# Side-chain preferences of an antibody Fv against an aryl carrier protein

A leucine, the first of an adjacent pair flanked by acidic residues, distinguished the site examined on the bifunctional isochorismate lyase / aryl carrier protein. All structures and outcomes described here were computed, and none was tested by experiment.

Target sequence: MKPQKWTLEQIQQAVAEQLKIESNEIQDDDNLLLLGLDSVSLMTLVGQWRDAGANIEFQDLIEEPTLRDWLQRLND

Starting Fv: VH: QITLKESGPTLVKPTQTLTLTCTVSGFSLTSYLVHWIRQPPGKALEWLGVIYSRGVKRYNAAFMSRLTITKDNSKNQVVLTMNNMDPVDTATYYCARFTVKDDYLDYWGQGTLVTVSS VL: DIQMTQSPSSLSASVGDRVTITCKASQDVYGFLAWYQQKPGKAPKLLIYDASKRFTGVPDRFSGSGYGTDFTFTISSLQPEDIATYFCQQYLFASQTFGQGTKLEIK

Here is the predicted structure of the unmutated complex.
């Protein structure tokens, strides 16, 4: 099974759901941890994306915690 | 030259509301965020909060019930409002610039001491 | 909240000495740690970010190291103008926290 490509909109929406805000309130270069993602929300996102075929780890999301970087990492 | 300056009252009575304004120069509030931090005399710095470009607000949980941060990008101002002041809130209040890309506080205002007493 | 514990709380040293200050986080903050210098009556100045990177214009006698929970700040050769309080800050998540500081004095 080929890895599923993620779009910026999909990632933004998933993050917005965890933060309980509107997706248009998140800019591409916002630090998502400082915006409010915590360990629990990050583990939820990692699990969801791994289940969908992403090859990522928790630390990958912490290293550069932006939609722009996560878009690149999820689609590697 | 990058500058931040805190302004507002230096003496507040218990139960009153504190309003402080951070006026910035040398950078745009559309490109950088301004955080509020305080330091009680002889104690550690305490992060208070921030407002993001599109209105998301993040506050230290210890203060969130009485804390509001707003901004006006065209006036280069970020405003802190803290309700129900108490003598334990006596501190030097700072505003500081946060770099969006590197996530650290690189420039600080000189600070303003706010004393809360009867 | 992530607690930041600094050691020592105060330190007295001579010009030219190597000075070491430590900061311990109550949980993993990875590399998201900064060090600041604060002189009496002045605002803090950033020295080190991301645990080990010197901020622009900071002399190379200042350095930082560590990852996870244990961090070290070093002044390789103490200068008279280095009298200040030094403190760490974690910025992993939104609720940022600071160490209580180490007051450095010159003998």

Numbering is sequential along each chain. The prefixes H: and L: mark the binder's heavy and light chains, and target residues carry no prefix. Initially, the heavy chain's second complementarity-determining region (CDR-H2) covered Leu35, CDR-H3 and CDR-L3 met Leu34, and CDR-L1 lay against Ile62. Each trial was compared with the template, the best design up to that point.

## The leucine pair and its acidic flank

H:Tyr52→Lys produced a large predicted loss. The tyrosine had rested against Asp30 and Leu35, whereas the lysine variant could not be placed reliably on the target. A charge beside the leucine was probably unfavourable, despite the nearby aspartate.

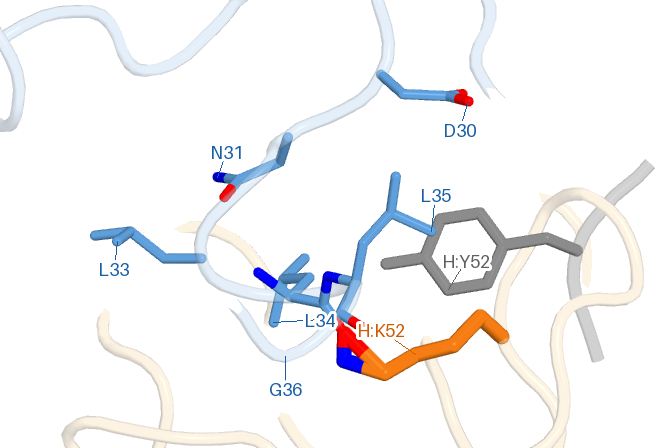
H:Tyr52→Lys, with the old side chain in gray, the new one in orange and target residues, including Asp30, Leu34 and Leu35, in blue. These views use one predicted model apiece and draw its polar contacts as dashes; the text counts only contacts that most of the models share.

L:Gly31→Lys gave a predicted gain and entered the template. Where glycine had made no consistent contact, lysine formed a salt bridge with Glu64 and a hydrogen bond to the Glu63 backbone. Its length and positive charge appeared to suit this acidic edge.

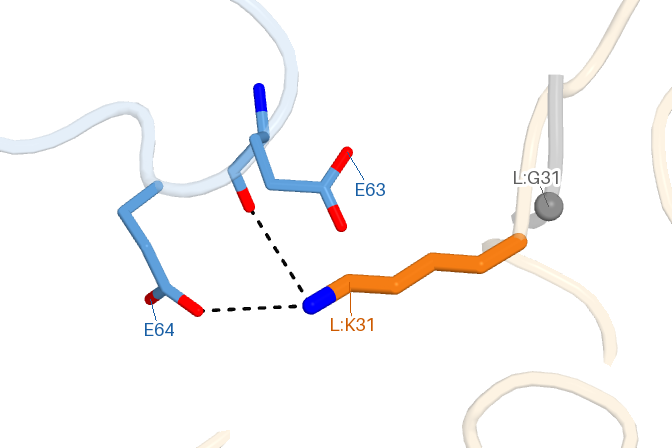
L:Gly31→Lys beside Glu63 and Glu64.

H:Phe98→Ser + H:Lys101→Arg + H:Asp103→Ser brought a predicted gain, and all three were carried forward. In the template, none of the old residues had steadily engaged the target. H:Arg101 formed salt bridges with Glu64 and Asp69 and hydrogen bonds to Thr66 and, through its backbone, Asn31. H:Ser103 lay against Leu34, while H:Ser98 made no lasting contact. Arginine's broad guanidinium group, able to serve several partners, plausibly contributed, although this trial did not separate the mutations.

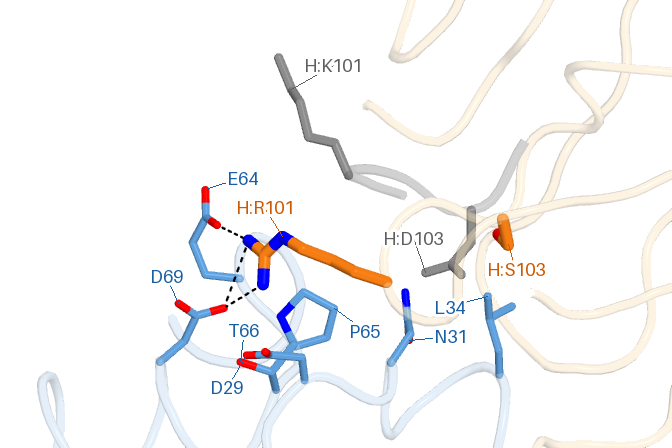
H:Lys101→Arg + H:Asp103→Ser near Asn31, Leu34, Glu64 and Asp69, with the old binder superimposed on the new pose.

## The polar rim of CDR-H2

H:Ser53→Lys led to a predicted loss. Lysine kept the hydrogen bond to Gln27 and added a salt bridge with Asp30, but H:Arg101 lost Asp69, and L:Phe32 and L:Tyr67 no longer leaned on Glu63. The new ion pair may have come at the expense of the fit elsewhere.

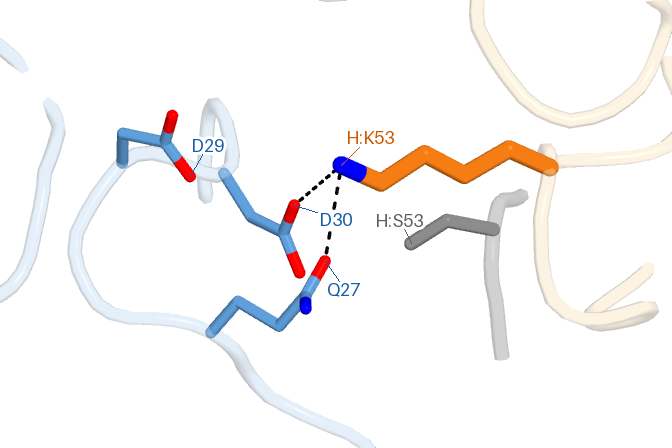
H:Ser53→Lys with Gln27, Asp29 and Asp30.

A predicted loss also followed H:Arg58→Leu. Both side chains touched Leu35, but only arginine hydrogen-bonded to its backbone, and light-chain packing against Glu63 lapsed in the variant. Hydrophobic contact alone was apparently a poor substitute for a side chain that could also donate a hydrogen bond.

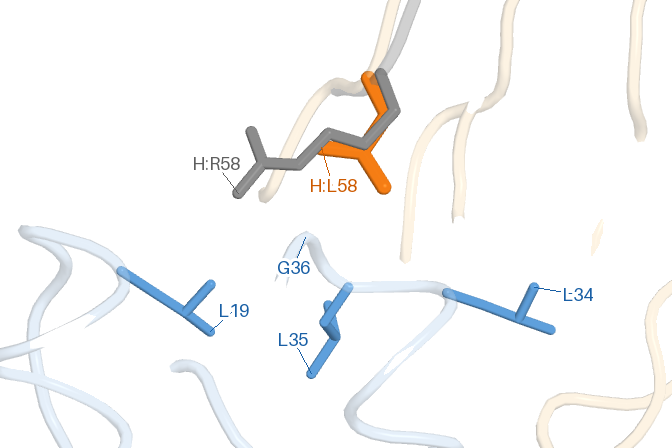
H:Arg58→Leu near Leu19, Leu35 and Gly36.

## The CDR3 loops

H:Arg101→Gly resulted in a predicted loss. The backbone hydrogen bond to Asn31 survived, but the salt bridges with Glu64 and Asp69 and the contacts with Thr66 disappeared. This single mutation supported a contribution from the arginine side chain itself.

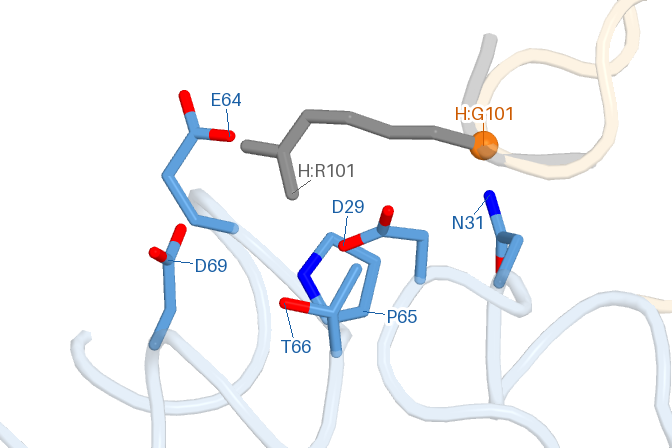
H:Arg101→Gly with Asn31, Glu64, Thr66 and Asp69.

For H:Arg101→Gln + L:Phe93→Lys, the predicted loss was large. No dependable model of the complex emerged. Glutamine lacked the charge for arginine's salt bridges, and lysine put a charge where phenylalanine had lain against Leu33, Leu37 and Asp38. Either mutation, or both, could have been responsible.

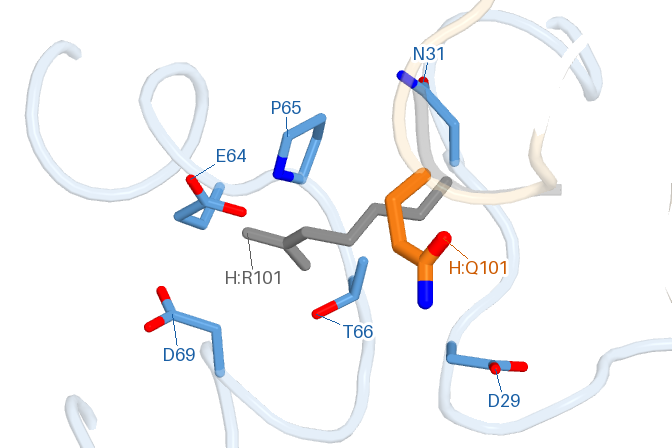
H:Arg101→Gln near Glu64, Thr66 and Asp69.

L:Ala94→Gly caused a large predicted loss. The main-chain hydrogen bond with Leu33 persisted, but packing against Leu34 vanished, and neighbouring L:Phe93 parted from Leu37. Removing one methyl group may have both left a hydrophobic gap and loosened the loop, since glycine permits many more backbone conformations.

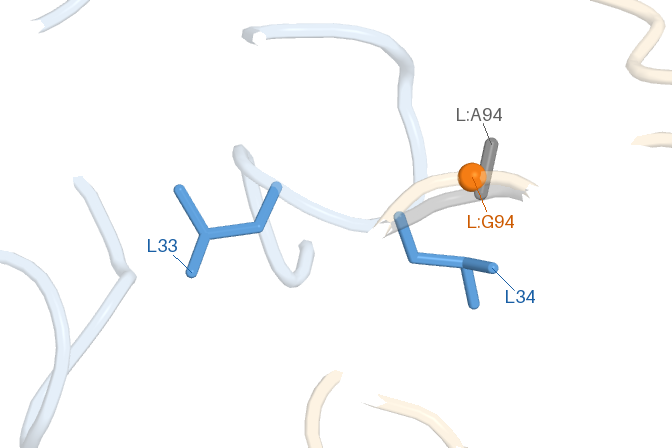
L:Ala94→Gly beside Leu33 and Leu34.

## The flanks at Ile62 and Glu25

L:Tyr30→Val registered a predicted loss. The ring had covered Gln59 and Ile62, whereas valine only grazed Ile62 and Glu63. The framework residue L:Tyr67 also lost its contacts with Gln59 and Glu63. Valine seemed too short to span this helical surface.

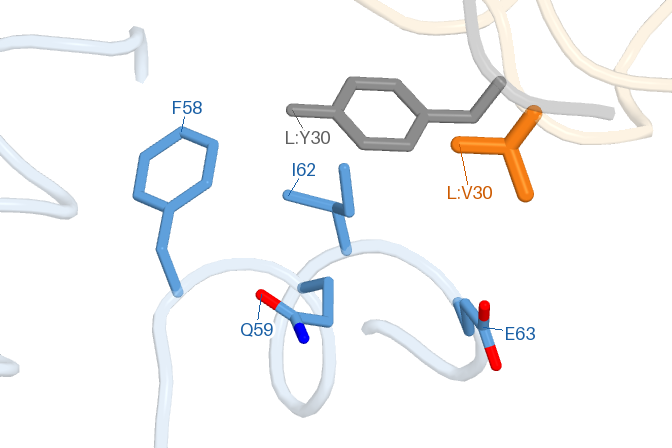
L:Tyr30→Val with Gln59, Ile62 and Glu63.

H:Val56→Glu + L:Phe32→Trp incurred a large predicted loss. Valine had nestled against Ile21, Glu25 and Leu35, while glutamate brought a like charge close to Glu25, and the hydrogen bonds from H:Ser53 to Gln27 and H:Arg54 to Asn24 broke. Tryptophan met Pro65 instead of Ile62 and Glu63. Repulsion was a plausible cause, but the larger ring could not be excluded.

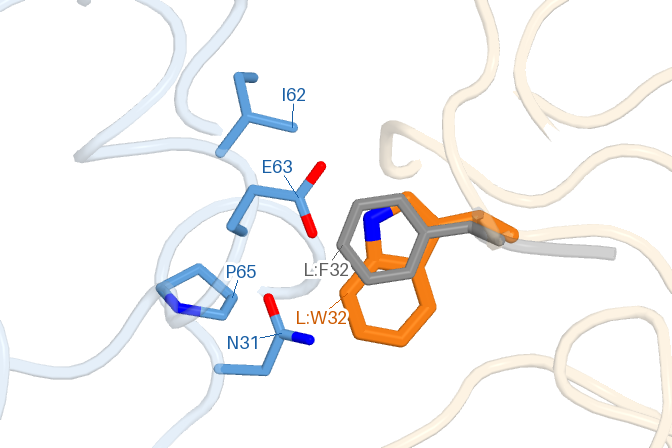
L:Phe32→Trp near Ile62, Glu63 and Pro65.

## The hydrophobic centre

A large predicted loss accompanied H:Tyr52→Asp. In this template, tyrosine packed against Leu34 and Leu35 and hydrogen-bonded to both backbones. Aspartate scarcely reached Leu35, and adjacent CDR-H2 bonds to Gln27 and Asn24 were lost. Together with the lysine variant, this suggested that neither charge suited a position so close to the leucines.

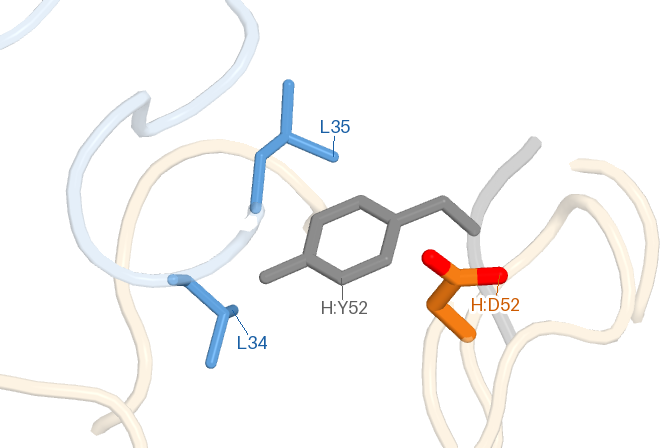
H:Tyr52→Asp beside Leu34 and Leu35.

L:Phe93→Val likewise gave a large predicted loss. Packing across Leu33, Leu37 and Asp38 shrank to a marginal contact with Leu33. Because valine is also nonpolar, the position appeared to need the reach and flat surface of the ring.

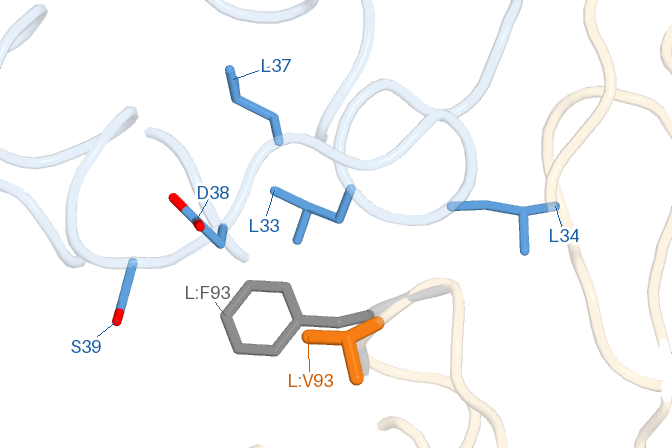
L:Phe93→Val with Leu33, Leu37 and Asp38.

H:Val56→Pro + L:Ala94→Leu yielded a predicted loss. Proline retained Leu35 but gave up Ile21 and Glu25, and its neighbours lost their hydrogen bonds to Gln27 and Asn24. L:Leu94 still met Leu34, but without the main-chain bond to Leu33. Proline's constrained backbone and leucine's bulk might each have displaced a loop, although their effects were not separated.

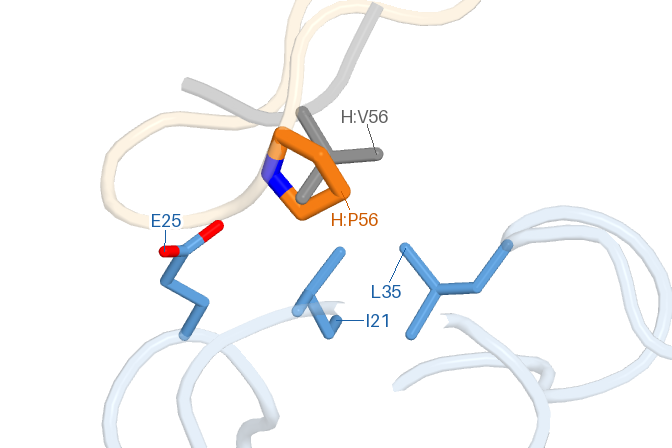
H:Val56→Pro near Ile21, Glu25 and Leu35.

## The Glu64 edge and the surroundings of Leu34

With L:Lys31→Asp came a predicted loss. Aspartate kept neither the Glu64 salt bridge nor the bond to the Glu63 backbone, and H:Arg101 separated from Asp69. The result was consistent with an acidic edge that preferred a positive partner to a negative one.

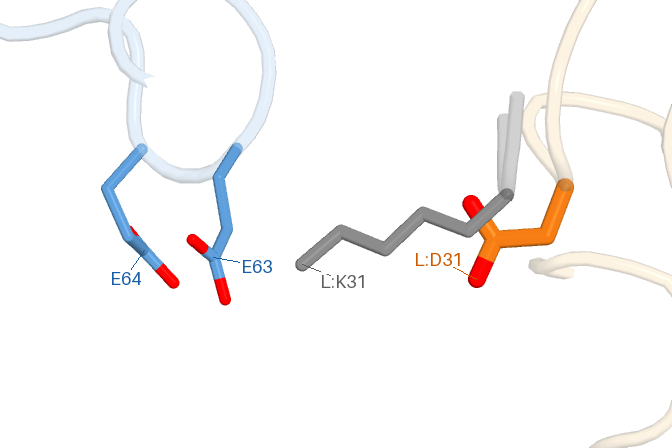
L:Lys31→Asp beside Glu63 and Glu64.

H:Leu33→Val + L:Tyr91→Asp produced a predicted gain, and both joined the template. Neither old residue had held a steady target contact. Afterwards, H:Val33 merely brushed Leu34 and L:Asp91 remained unengaged, while H:Tyr52 lost its bond to the Leu35 backbone and H:Val100 its packing against Asp29. The contacts did not explain the gain.

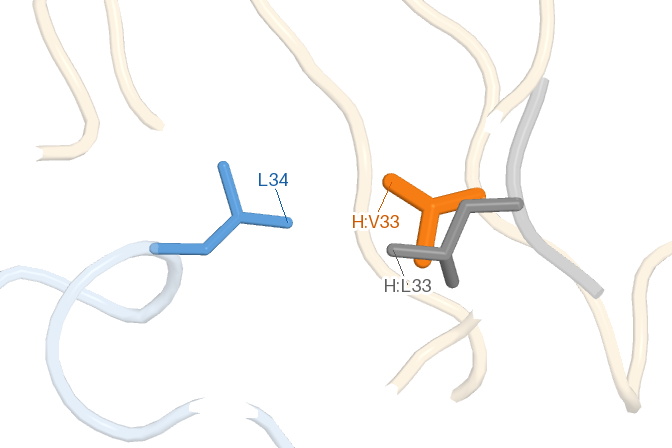
H:Leu33→Val beside Leu34.

## CDR-H2 and the light-chain loops

H:Tyr52→Thr gave a predicted gain and was retained. Tyrosine had by then contacted Asp30, Leu34, Leu35 and the Asn31 backbone, whereas threonine touched only Leu35. However, H:Val50 now reached Leu34, which H:Ser103 released, and H:Arg54 gained a hydrogen bond to Gln27. A smaller side chain that remained uncharged may have let its neighbours settle closer.

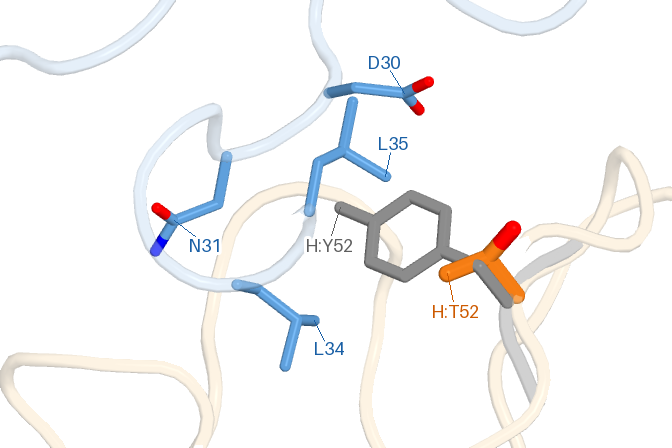
H:Tyr52→Thr with Asp30, Asn31, Leu34 and Leu35.

H:Arg54→Asn + L:Lys31→Asn + L:Phe93→Ala led to a large predicted loss. The variant had no reliable placement on the target. In the template, H:Arg54 had engaged Asn24, Glu25 and Gln27, L:Phe93 had covered Leu33 and Asp38, and L:Lys31 had only skimmed Glu63 and Glu64. Removal of the ring probably contributed, given the earlier valine variant, but the loss could not be apportioned.

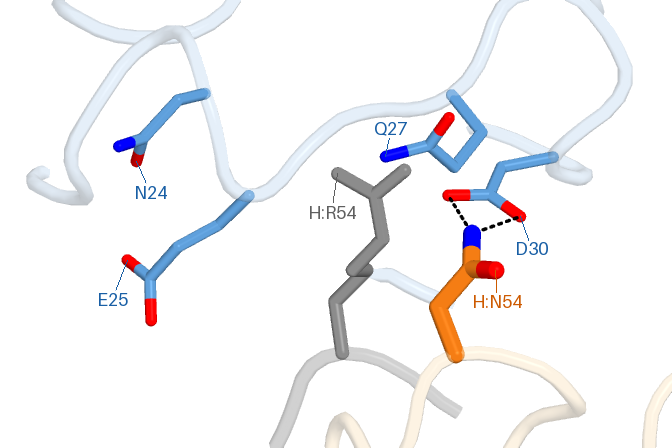
H:Arg54→Asn near Asn24, Glu25 and Gln27.

## The interface as a whole

The best design was the template established by H:Tyr52→Thr, which showed a large predicted gain over the start and a confidently modelled interface. It also carried H:Leu33→Val + H:Phe98→Ser + H:Lys101→Arg + H:Asp103→Ser + L:Gly31→Lys + L:Tyr91→Asp.

Final Fv: VH: QITLKESGPTLVKPTQTLTLTCTVSGFSLTSYVVHWIRQPPGKALEWLGVITSRGVKRYNAAFMSRLTITKDNSKNQVVLTMNNMDPVDTATYYCARSTVRDSYLDYWGQGTLVTVSS VL: DIQMTQSPSSLSASVGDRVTITCKASQDVYKFLAWYQQKPGKAPKLLIYDASKRFTGVPDRFSGSGYGTDFTFTISSLQPEDIATYFCQQDLFASQTFGQGTKLEIK

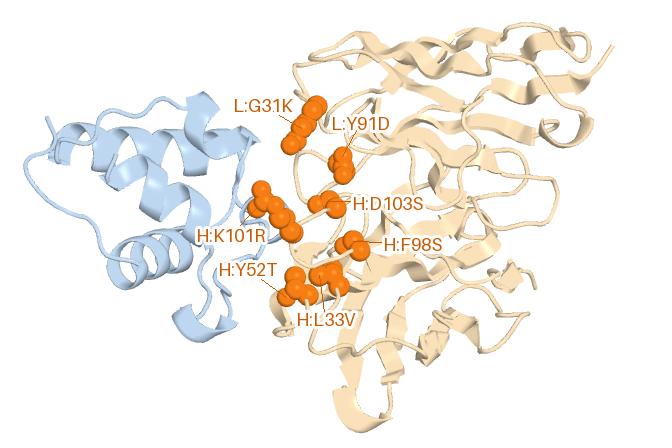
The final complex, with the target in pale blue, the binder in pale orange and side chains that differ from the start as orange spheres.

The predictions favoured close, uncharged packing around the target's Leu33, Leu34 and Leu35. This meant an aromatic ring at L:93, alanine at L:94 with its main-chain hydrogen bond, and a neutral residue at H:52, where threonine surpassed tyrosine in the background tested. Valine appeared to suit H:56, although it was replaced only alongside other mutations.

Around that centre, they favoured arginine at H:101 and lysine at L:31 facing the acidic patch around Glu64, though the lysine's contacts faded in later models. Arginine at H:58 secured the Leu35 backbone, H:Ser53 and H:Arg54 supplied hydrogen bonds to Gln27, and tyrosine at L:30 covered Ile62.

They disfavoured either charge at H:52, glycine at L:94, valine in place of the rings at L:30 and L:93, and an acidic residue facing Glu64 or, less certainly, Glu25. Positive charge did not help everywhere on this acidic target, since lysine at H:53 gained a salt bridge and still gave a predicted loss.